# Shaping an antibody against a NinX family protein

An asparagine in a surface loop, flanked by a phenylalanine and a serine, is the landmark of this site on the NinX family phage protein from Paraburkholderia bannensis. The binder is an antibody Fv. Nothing here has been tested at the bench: the structures and all effects on binding are computed.

Target: MKVSELVGGDLDYWVARARRIAVTLENGVAHIERVRMGVLDGDPIHAFVGRGPYRPSTDWMDGGPLLEEFDVDVTRVYRGEGWGGFFNSIPYECGDPDATGPTPLIAVCRAVVMSVFGEEVPA

Starting design: VH: EVQLVESGGGLVQPGGSLRLSCAASGFTISDYGMHWVRQAPGQGLEWVAYINLWIGKTSYADSVKGRFTISADTSKNTAYLQMNSLRAEDTAVYYCARNRSDPDELPPLYYFAYWGQGTLVTVSS VL: DIQMTQSPSSLSASVGDRVTITCRASQSAGKNLAWYQQKPGKAPKLLIYSVDTLYSGVPSRFSGSRSGTDFTLTISSLQPEDFATYYCQQPNPKRLTWTFGQGTKVEIK

In silico complex, binder last:
Amino acid sequence: MKVSELVGGDLDYWVARARRIAVTLENGVAHIERVRMGVLDGDPIHAFVGRGPYRPSTDWMDGGPLLEEFDVDVTRVYRGEGWGGFFNSIPYECGDPDATGPTPLIAVCRAVVMSVFGEEVPA
Amino acid sequence: EVQLVESGGGLVQPGGSLRLSCAASGFTISDYGMHWVRQAPGQGLEWVAYINLWIGKTSYADSVKGRFTISADTSKNTAYLQMNSLRAEDTAVYYCARNRSDPDELPPLYYFAYWGQGTLVTVSS
Amino acid sequence: DIQMTQSPSSLSASVGDRVTITCRASQSAGKNLAWYQQKPGKAPKLLIYSVDTLYSGVPSRFSGSRSGTDFTLTISSLQPEDFATYYCQQPNPKRLTWTFGQGTKVEIK
């Protein structure tokens, strides 16, 4: 499947694969092991592990860290169709974005997946 | 500690076949991108083929596509280049190289930090 | 794919000279470019990656830079061990292919 066609849970799944974290796709939603933070009797934050949804393409809390982790730039496409993600191309210097999407997070996630797998994800 | 040792080069007639081996030590080949790069006598470097088992990808230069096949045997920690339908222009020293990007390093780095010493392939009548 | 045109094809220089080698990309100059050094009968060695980052153990007299589609390797003060052939290399990360420049031979004047 071409990275440019990935959306929703499929895109989220391949972002997790690009990050090298264990992921399953369950009813169209990517799930990962999440560290959840809590307070126990006022003591330092207690971490526990549980499975939960991973939605980097729609949730800024999941998707925002990708910009720093993968060194991805994101811009609005000039006179055009949404947003561009950059992992190799240089914004405003080198022509087209490496990946595009209708939202900033979709563009970033597609750029992340493409930076690891190229223009198509493995079967 | 990281070492790459190529073998299997030799003299072969046009249209023939040859298999090169790249024995790796000091790392597990299934965790890294592996490359073949060739250099014809007195000429520059030409990238030939890539395999990365952990992402499930292979790729080839247009000059060899359809004739050469890169593969790996993880039990022997060895990469291979199967060369079929050989031509005189395939005459070169063939180097094995490892991608620098380790599986845990992000973003991916696309350069060749480790090289073998090369093996000579001569395609001649 | 991106074509890399490396210039000059050869140059003669003396110890202590400032040496500059250029690679020009035919289009779409990305931020990833590497430089390699090769001596006769030896495998290439990585010098610089990501345009301007020195690989481990590489002397500080080597530097890299980019201006648009032009990439430059500079040796600020040439040493006897620097007489070699130099290659640039650019990835195509979408197609997972790699392109080398034609090489520049640096010879003793």
């Amino acid at each position: 499947m071409k990275v440019s066609e990935l959306v929703g849970g499929d895109l989220d799944y391949w972002v997790a694969r690009a990050r090298r974290i264990a992921v399953t796709l369950e009813n169209g939603v990517a799930h990962i092991e999440r560290v959840r933070m809590g307070v126990l009797d006022g003591d330092p934050i207690h971490a526990f592990v549980g499975r939960g949804p991973y939605r980097p393409s729609t949730d800024w809390m999941d998707g925002g860290p990708l910009l720093e982790e993968f060194d991805v730039d994101v811009t609005r496409v000039y006179r055009g169709e949404g947003w561009g993600g950059f992992f190799n191309s240089i914004p405003y210097e080198c022509g087209d974005p490496d990946a595009t999407g209708p939202t900033p997070l979709i563009a970033v996630c597609r750029a992340v997946v493409m930076s690891v797998f190229g223009e198509e994800v493995p079967a | 500690e990281v070492q790459l040792v190529e073998s299997g080069g030799g003299l072969v007639q046009p249209g023939g076949s040859l298999r090169l081996s790249c024995a790796a030590s000091g790392f597990t080949i299934s965790d890294y991108g592996m490359h073949w790069v060739r250099q014809a006598p007195g000429q520059g470097l030409e990238w030939v083929a890539y395999i990365n088992l952990w992402i499930g990808k292979t790729s080839y230069a247009d000059s060899v596509k359809g004739r050469f096949t890169i593969s790996a045997d993880t039990s022997k920690n060895t990469a291979y280049l199967q060369m079929n339908s050989l031509r005189a222009e395939d005459t070169a020293v063939y180097y094995c190289a490892r991608n620098r990007s380790d599986p845990d390093e992000l973003p991916p780095l696309y350069y060749f930090a480790y090289w073998g010493q090369g093996t000579l392939v001569t395609v001649s009548s | 794919d991106i074509q890399m045109t490396q210039s000059p094809s050869s140059l003669s220089a003396s110890v202590g000279d400032r040496v500059t080698i250029t690679c020009r990309a035919s289009q779409s100059a990305g931020k990833n470019l590497a430089w390699y050094q090769q001596k006769p009968g030896k495998a290439p060695k990585l010098l610089i990656y990501s345009v301007d980052t020195l690989y481990s153990g590489v002397p500080s007299r080597f530097s890299g830079s980019r201006s648009g589609t032009d990439f430059t390797l500079t040796i600020s003060s040439l040493q006897p061990e620097d007489f070699a052939t130099y290659y640039c290399q650019q990835p195509n990360p979408k197609r997972l292919t790699w392109t080398f420049g034609q090489g520049t031979k640096v010879e003793i004047k």

Antibody residues are marked HC (heavy chain) or LC (light chain), and unmarked residues belong to the target. Numbering runs sequentially along each chain.

The asparagine is N88, which the light chain meets through CDR-L1 and CDR-L3. The heavy chain covers R20, F70, V116 and F117. Each step is compared with the baseline, the best design so far.

## Step 1: LC S28Y and LC P93N

Together, LC S28Y and LC P93N give a large predicted loss. In the baseline, LC S28 in CDR-L1 grazes S89 and C94, while LC P93 in CDR-L3 rests against F87 and N88. The variant cannot be placed reliably on the target, so its contacts are unknown and the blame cannot be divided.

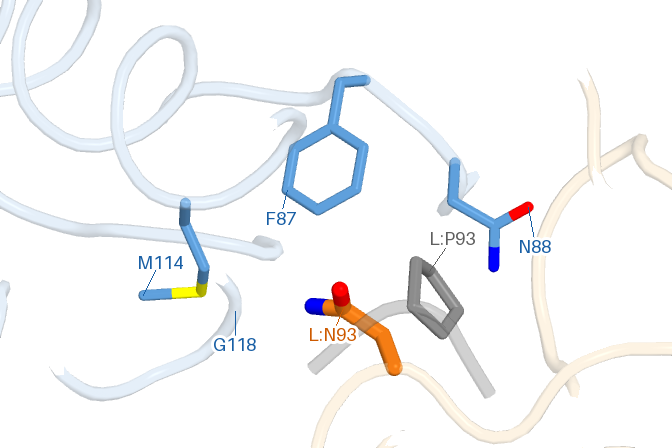
LC P93N near F87, N88 and M114, with the old side chain gray, the new one orange and target residues blue. These views use one predicted model apiece and draw its polar contacts as dashes; the discussion ignores those that don't recur across predictions.

## Step 2: LC S28P

LC S28P alone is predicted to impair binding severely. Again no trustworthy pose emerges. The serine's faint contacts hardly explain this, though CDR-L1 may need a small, adaptable residue here to hold its shape.

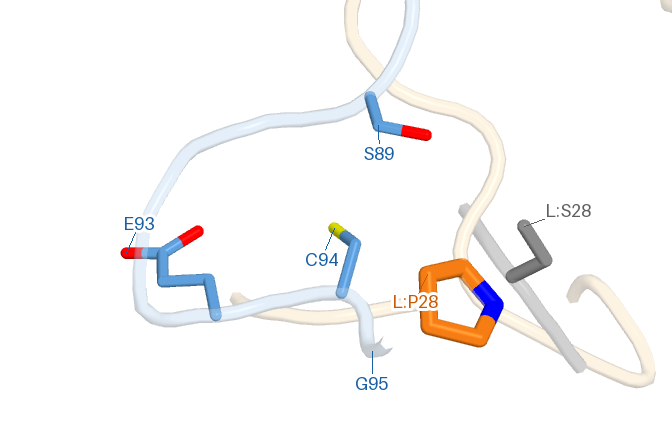
LC S28P beside S89, E93 and C94.

## Step 3: LC P91S

With LC P91S, predicted binding is improved, and this becomes the baseline. Neither residue at this CDR-L3 position touches the target steadily, but LC N32 now settles against N88. The benefit is probably indirect, with the loss of the proline ring letting neighbouring loops adjust.

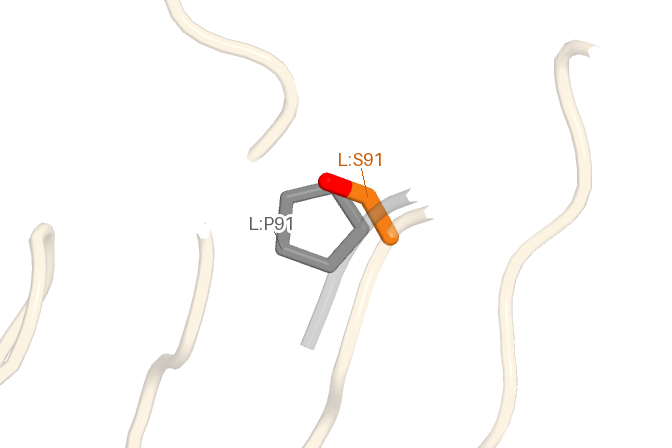
LC P91S, with no target residue near enough to be drawn.

## Step 4: HC P108S

The modelled interface deteriorates sharply with HC P108S. This CDR-H3 proline lies against V116, whereas serine finds no lasting contact. HC P103 also lets go of R20, and HC P107 of F70 and D71, although LC K94 gains packing with E119. The proline seems to supply both a nonpolar surface and a brace for the loop.

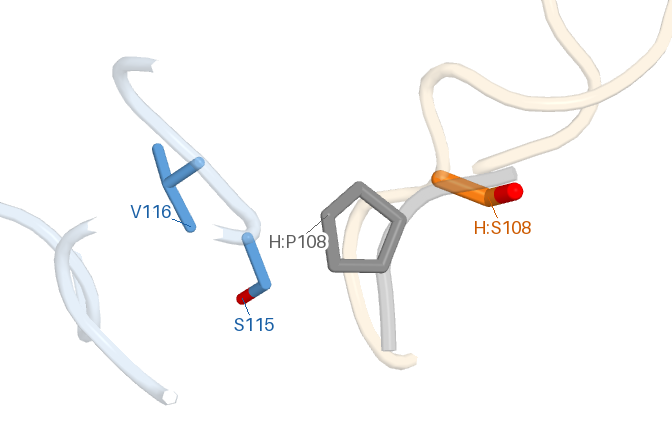
HC P108S opposite S115 and V116.

## Step 5: HC K57V, HC Y110I and LC G30Y

Combining HC K57V, HC Y110I and LC G30Y is expected to hurt badly. HC K57 in CDR-H2 gives up its hydrogen bond to the E120 backbone, and the valine only brushes F117. HC Y110 in CDR-H3 loses its bonds to the backbone of S115 and V116, which isoleucine's side chain cannot make.

In CDR-L1, LC Y30 leans on N88 and S89, which the glycine scarcely reached. LC K31 gains bonds to D71 and D73 but loses one to N88. No single substitution can be held responsible.

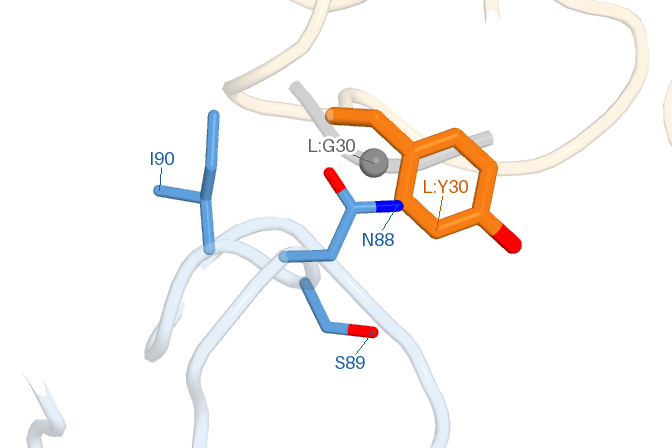
LC G30Y alongside N88, S89 and I90.

## Step 6: LC G30K and LC P93V

LC G30K with LC P93V brings a predicted gain, and both are carried forward. Where glycine only skimmed N88 and S89, LC K30 lies along F87, N88 and I90, hydrogen-bonds to the D71 backbone and forms a salt bridge with D73. Lysine suits such a spot, with a hydrocarbon stem for the nonpolar residues and a charged tip for the acid.

LC K30 also takes over backbone pairing with N88 from LC K31, which now bonds to the F87 backbone, while LC N32 loses a hydrogen bond to N88. LC V93 keeps the proline's contact with F87 and trades N88 for S115. The lysine shows the richer chemistry, but its share of the gain is not isolated.

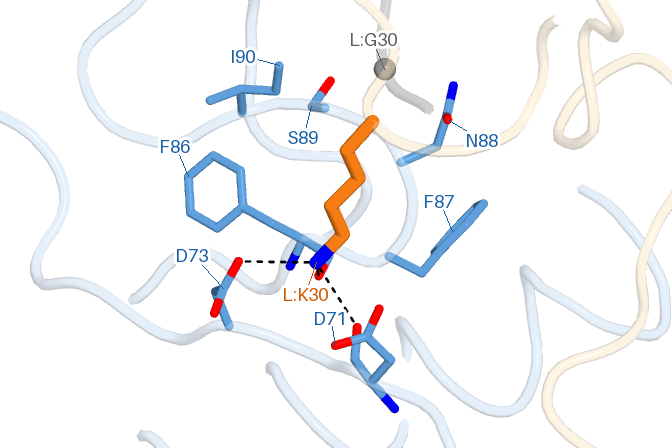
LC G30K among D71, D73, F87, N88 and I90.

## Step 7: HC P108L

Predicted binding is reduced by HC P108L. The proline sits against F70 and V116 in this baseline, and leucine holds neither. Since a polar and a greasy replacement both fall short, the ring's shape and backbone restraint probably matter more than hydrophobicity alone.

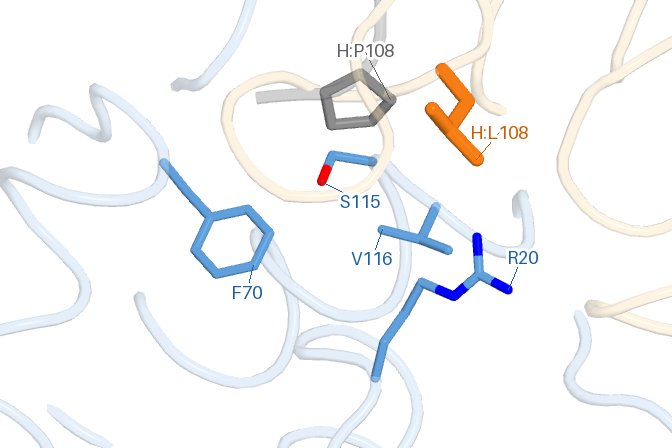
HC P108L with R20, F70, S115 and V116.

## Step 8: HC K57Y

HC K57Y produces a predicted loss. Tyrosine keeps the hydrogen bond to the E120 backbone, adds one to the F117 backbone and rests on F117 and P122. LC R95 also gains a salt bridge with E119. These apparently favourable contacts do not explain the result.

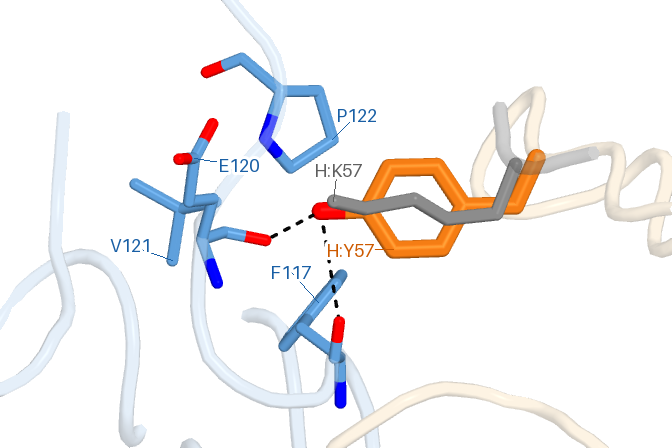
HC K57Y next to F117, E120 and P122.

## Step 9: HC P103F, HC Y110R and LC A29L

With HC P103F, HC Y110R and LC A29L, the modelled interface deteriorates greatly. HC F103 in CDR-H3 still touches R20 but lacks the proline's backbone hydrogen bond to it. HC R110 loses the tyrosine's bond to S115 and merely grazes that residue and F87. LC L29 in CDR-L1, like the alanine, hardly reaches N88 and I90.

Despite some new contacts elsewhere, LC K30 and LC K31 lose hydrogen bonds to the loop carrying F87 and N88. That loosening may contribute, whichever substitution causes it.

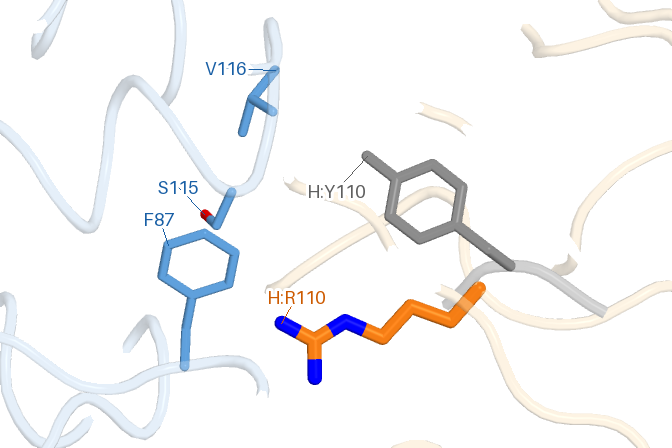
HC Y110R near F87, S115 and V116.

## Step 10: HC K57E

HC K57E leaves predicted binding essentially unchanged, so the baseline keeps its lysine. Glutamate exchanges the bond to the E120 backbone for packing against F117. Meanwhile LC R95 gains a salt bridge with E119, and LC K31 loses its bond to F87. A tolerated charge reversal suggests that positive charge is dispensable here.

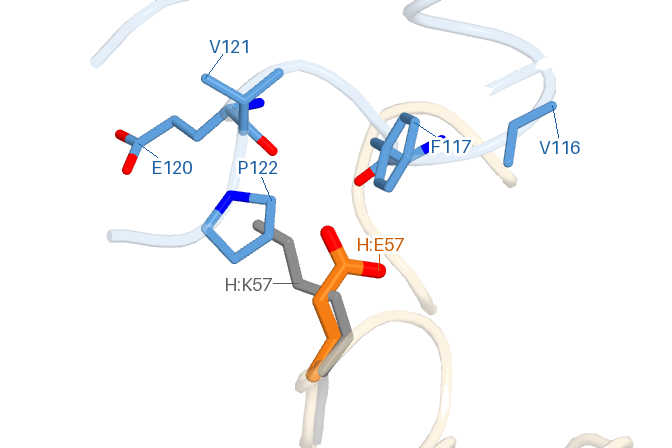
HC K57E beside F117, E120 and P122.

## Step 11: HC P107W

HC P107W is predicted to impair binding. The CDR-H3 proline touches F70 and D71, while tryptophan keeps F70 and hydrogen-bonds to the E69 backbone. However, HC L106 comes off F70, HC Y110 loses its bond to S115, and LC K30 loses one to N88. The bulky ring plausibly makes room for itself at the expense of other contacts.

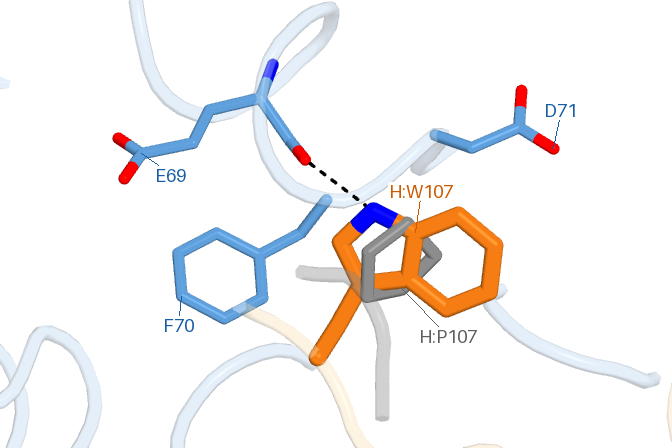
HC P107W facing E69, F70 and D71.

## Step 12: HC N99D, HC Y110H and LC R95K

The modelled interface improves with HC N99D, HC Y110H and LC R95K, and all three join the baseline. In CDR-L3, LC R95 only brushed E119, whereas the lysine lies against it and forms a salt bridge. HC D99 in CDR-H3, like the asparagine, has no stable target contact, and neither does HC H110.

The charge pair is a plausible contributor, though the substitutions are not tested separately. The tyrosine's bond to S115 can evidently be spared in this combination, which cautions against blaming its loss for steps 5 and 9.

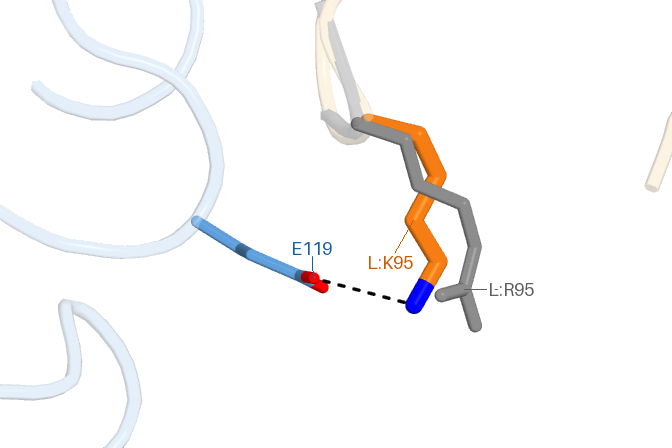
LC R95K with E119.

## Step 13: LC V93S

LC V93S makes little predicted difference, and the valine stays. Serine retains F87 but gives up S115, while HC P108 gains contact with V116 and LC K94 with E119. Valine's branched, nonpolar side chain therefore seems optional.

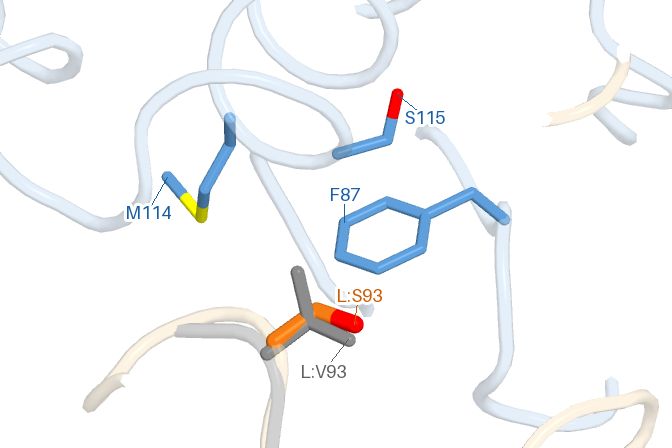
LC V93S near F87, M114 and S115.

## Step 14: HC D104R, LC S91N and LC K94G

The set of HC D104R, LC S91N and LC K94G is expected to hurt. HC D104 in CDR-H3 forms a salt bridge with R20, and arginine replaces it with a like charge that scarcely makes contact. LC N91 loses the serine's faint touch on N88. LC G94 preserves backbone pairing with E119 but has no side chain to lay on M114.

LC K30 also shifts its bonds from D71 to F87 and D98. Any of these changes could contribute.

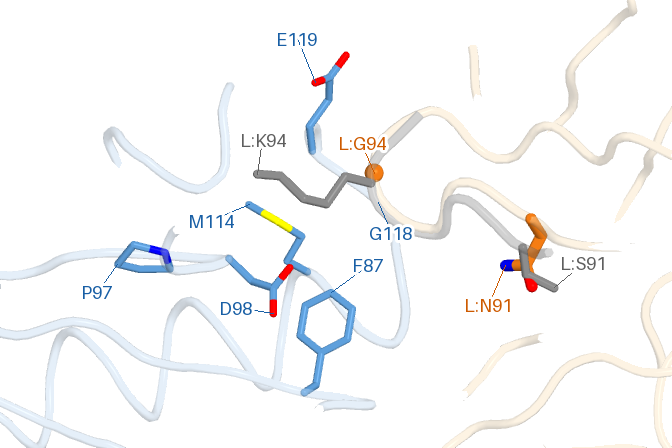
LC K94G and LC S91N with F87, D98, M114 and E119.

## Step 15: HC W54Y

Predicted binding is about the same with HC W54Y, which is not kept. The CDR-H2 tryptophan spans R20, V116 and F117, while the smaller tyrosine covers only R20. HC I55 picks up V116, perhaps compensating.

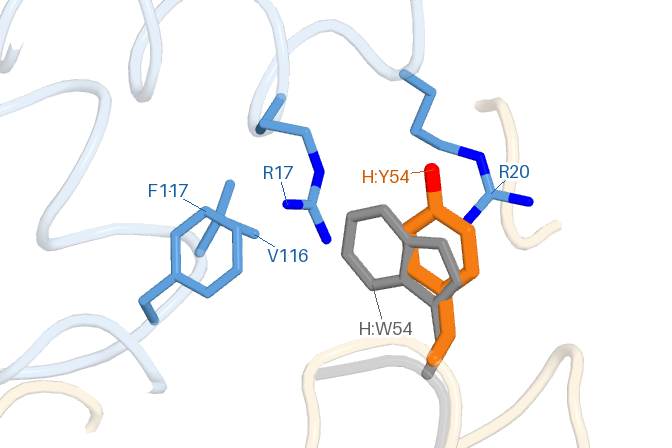
HC W54Y beside R20, V116 and F117.

## The resulting design

The best design comes from step 12 and carries HC N99D, HC Y110H, LC G30K, LC P91S, LC P93V and LC R95K. It shows a large predicted gain over the start, and its interface is modelled with confidence.

Final design: VH: EVQLVESGGGLVQPGGSLRLSCAASGFTISDYGMHWVRQAPGQGLEWVAYINLWIGKTSYADSVKGRFTISADTSKNTAYLQMNSLRAEDTAVYYCARDRSDPDELPPLHYFAYWGQGTLVTVSS VL: DIQMTQSPSSLSASVGDRVTITCRASQSAKKNLAWYQQKPGKAPKLLIYSVDTLYSGVPSRFSGSRSGTDFTLTISSLQPEDFATYYCQQSNVKKLTWTFGQGTKVEIK

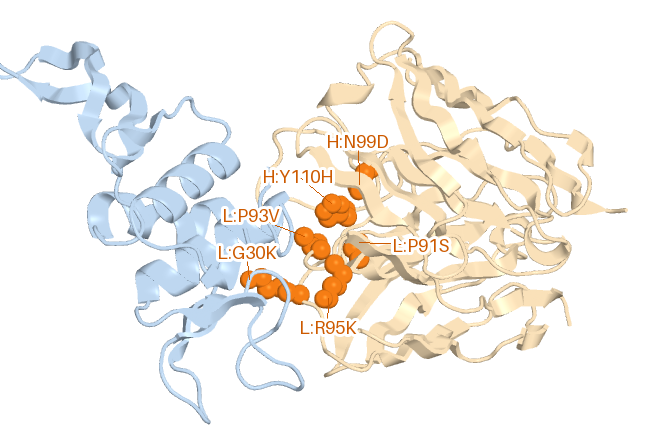
The whole final complex, with the target pale blue, the binder pale orange and side chains that differ from the start as orange spheres.

## What this target wants

On the light chain, the predictions favor long basic side chains facing the target's acids: LC K30 at D71 and D73, LC K95 at E119, and framework residue LC R66 at E93. CDR-L1 grips N88 through backbone hydrogen bonds, while LC K94 covers M114 and pairs with the E119 backbone. Serine is preferred to proline at LC 91, and either valine or serine serves against F87 at LC 93.

On the heavy chain, they favor compact prolines at HC 107 and HC 108, which join HC L106 around F70. R20 is met by an aromatic ring at HC 54, tryptophan or tyrosine, and by an acid at HC 104, whose separate value is untested.

The predictions argue against replacing those two prolines, disturbing LC S28 or putting tyrosine at HC 57, where lysine and glutamate do equally well. Extra contacts from a bulkier side chain are no assurance of better predicted binding on this surface.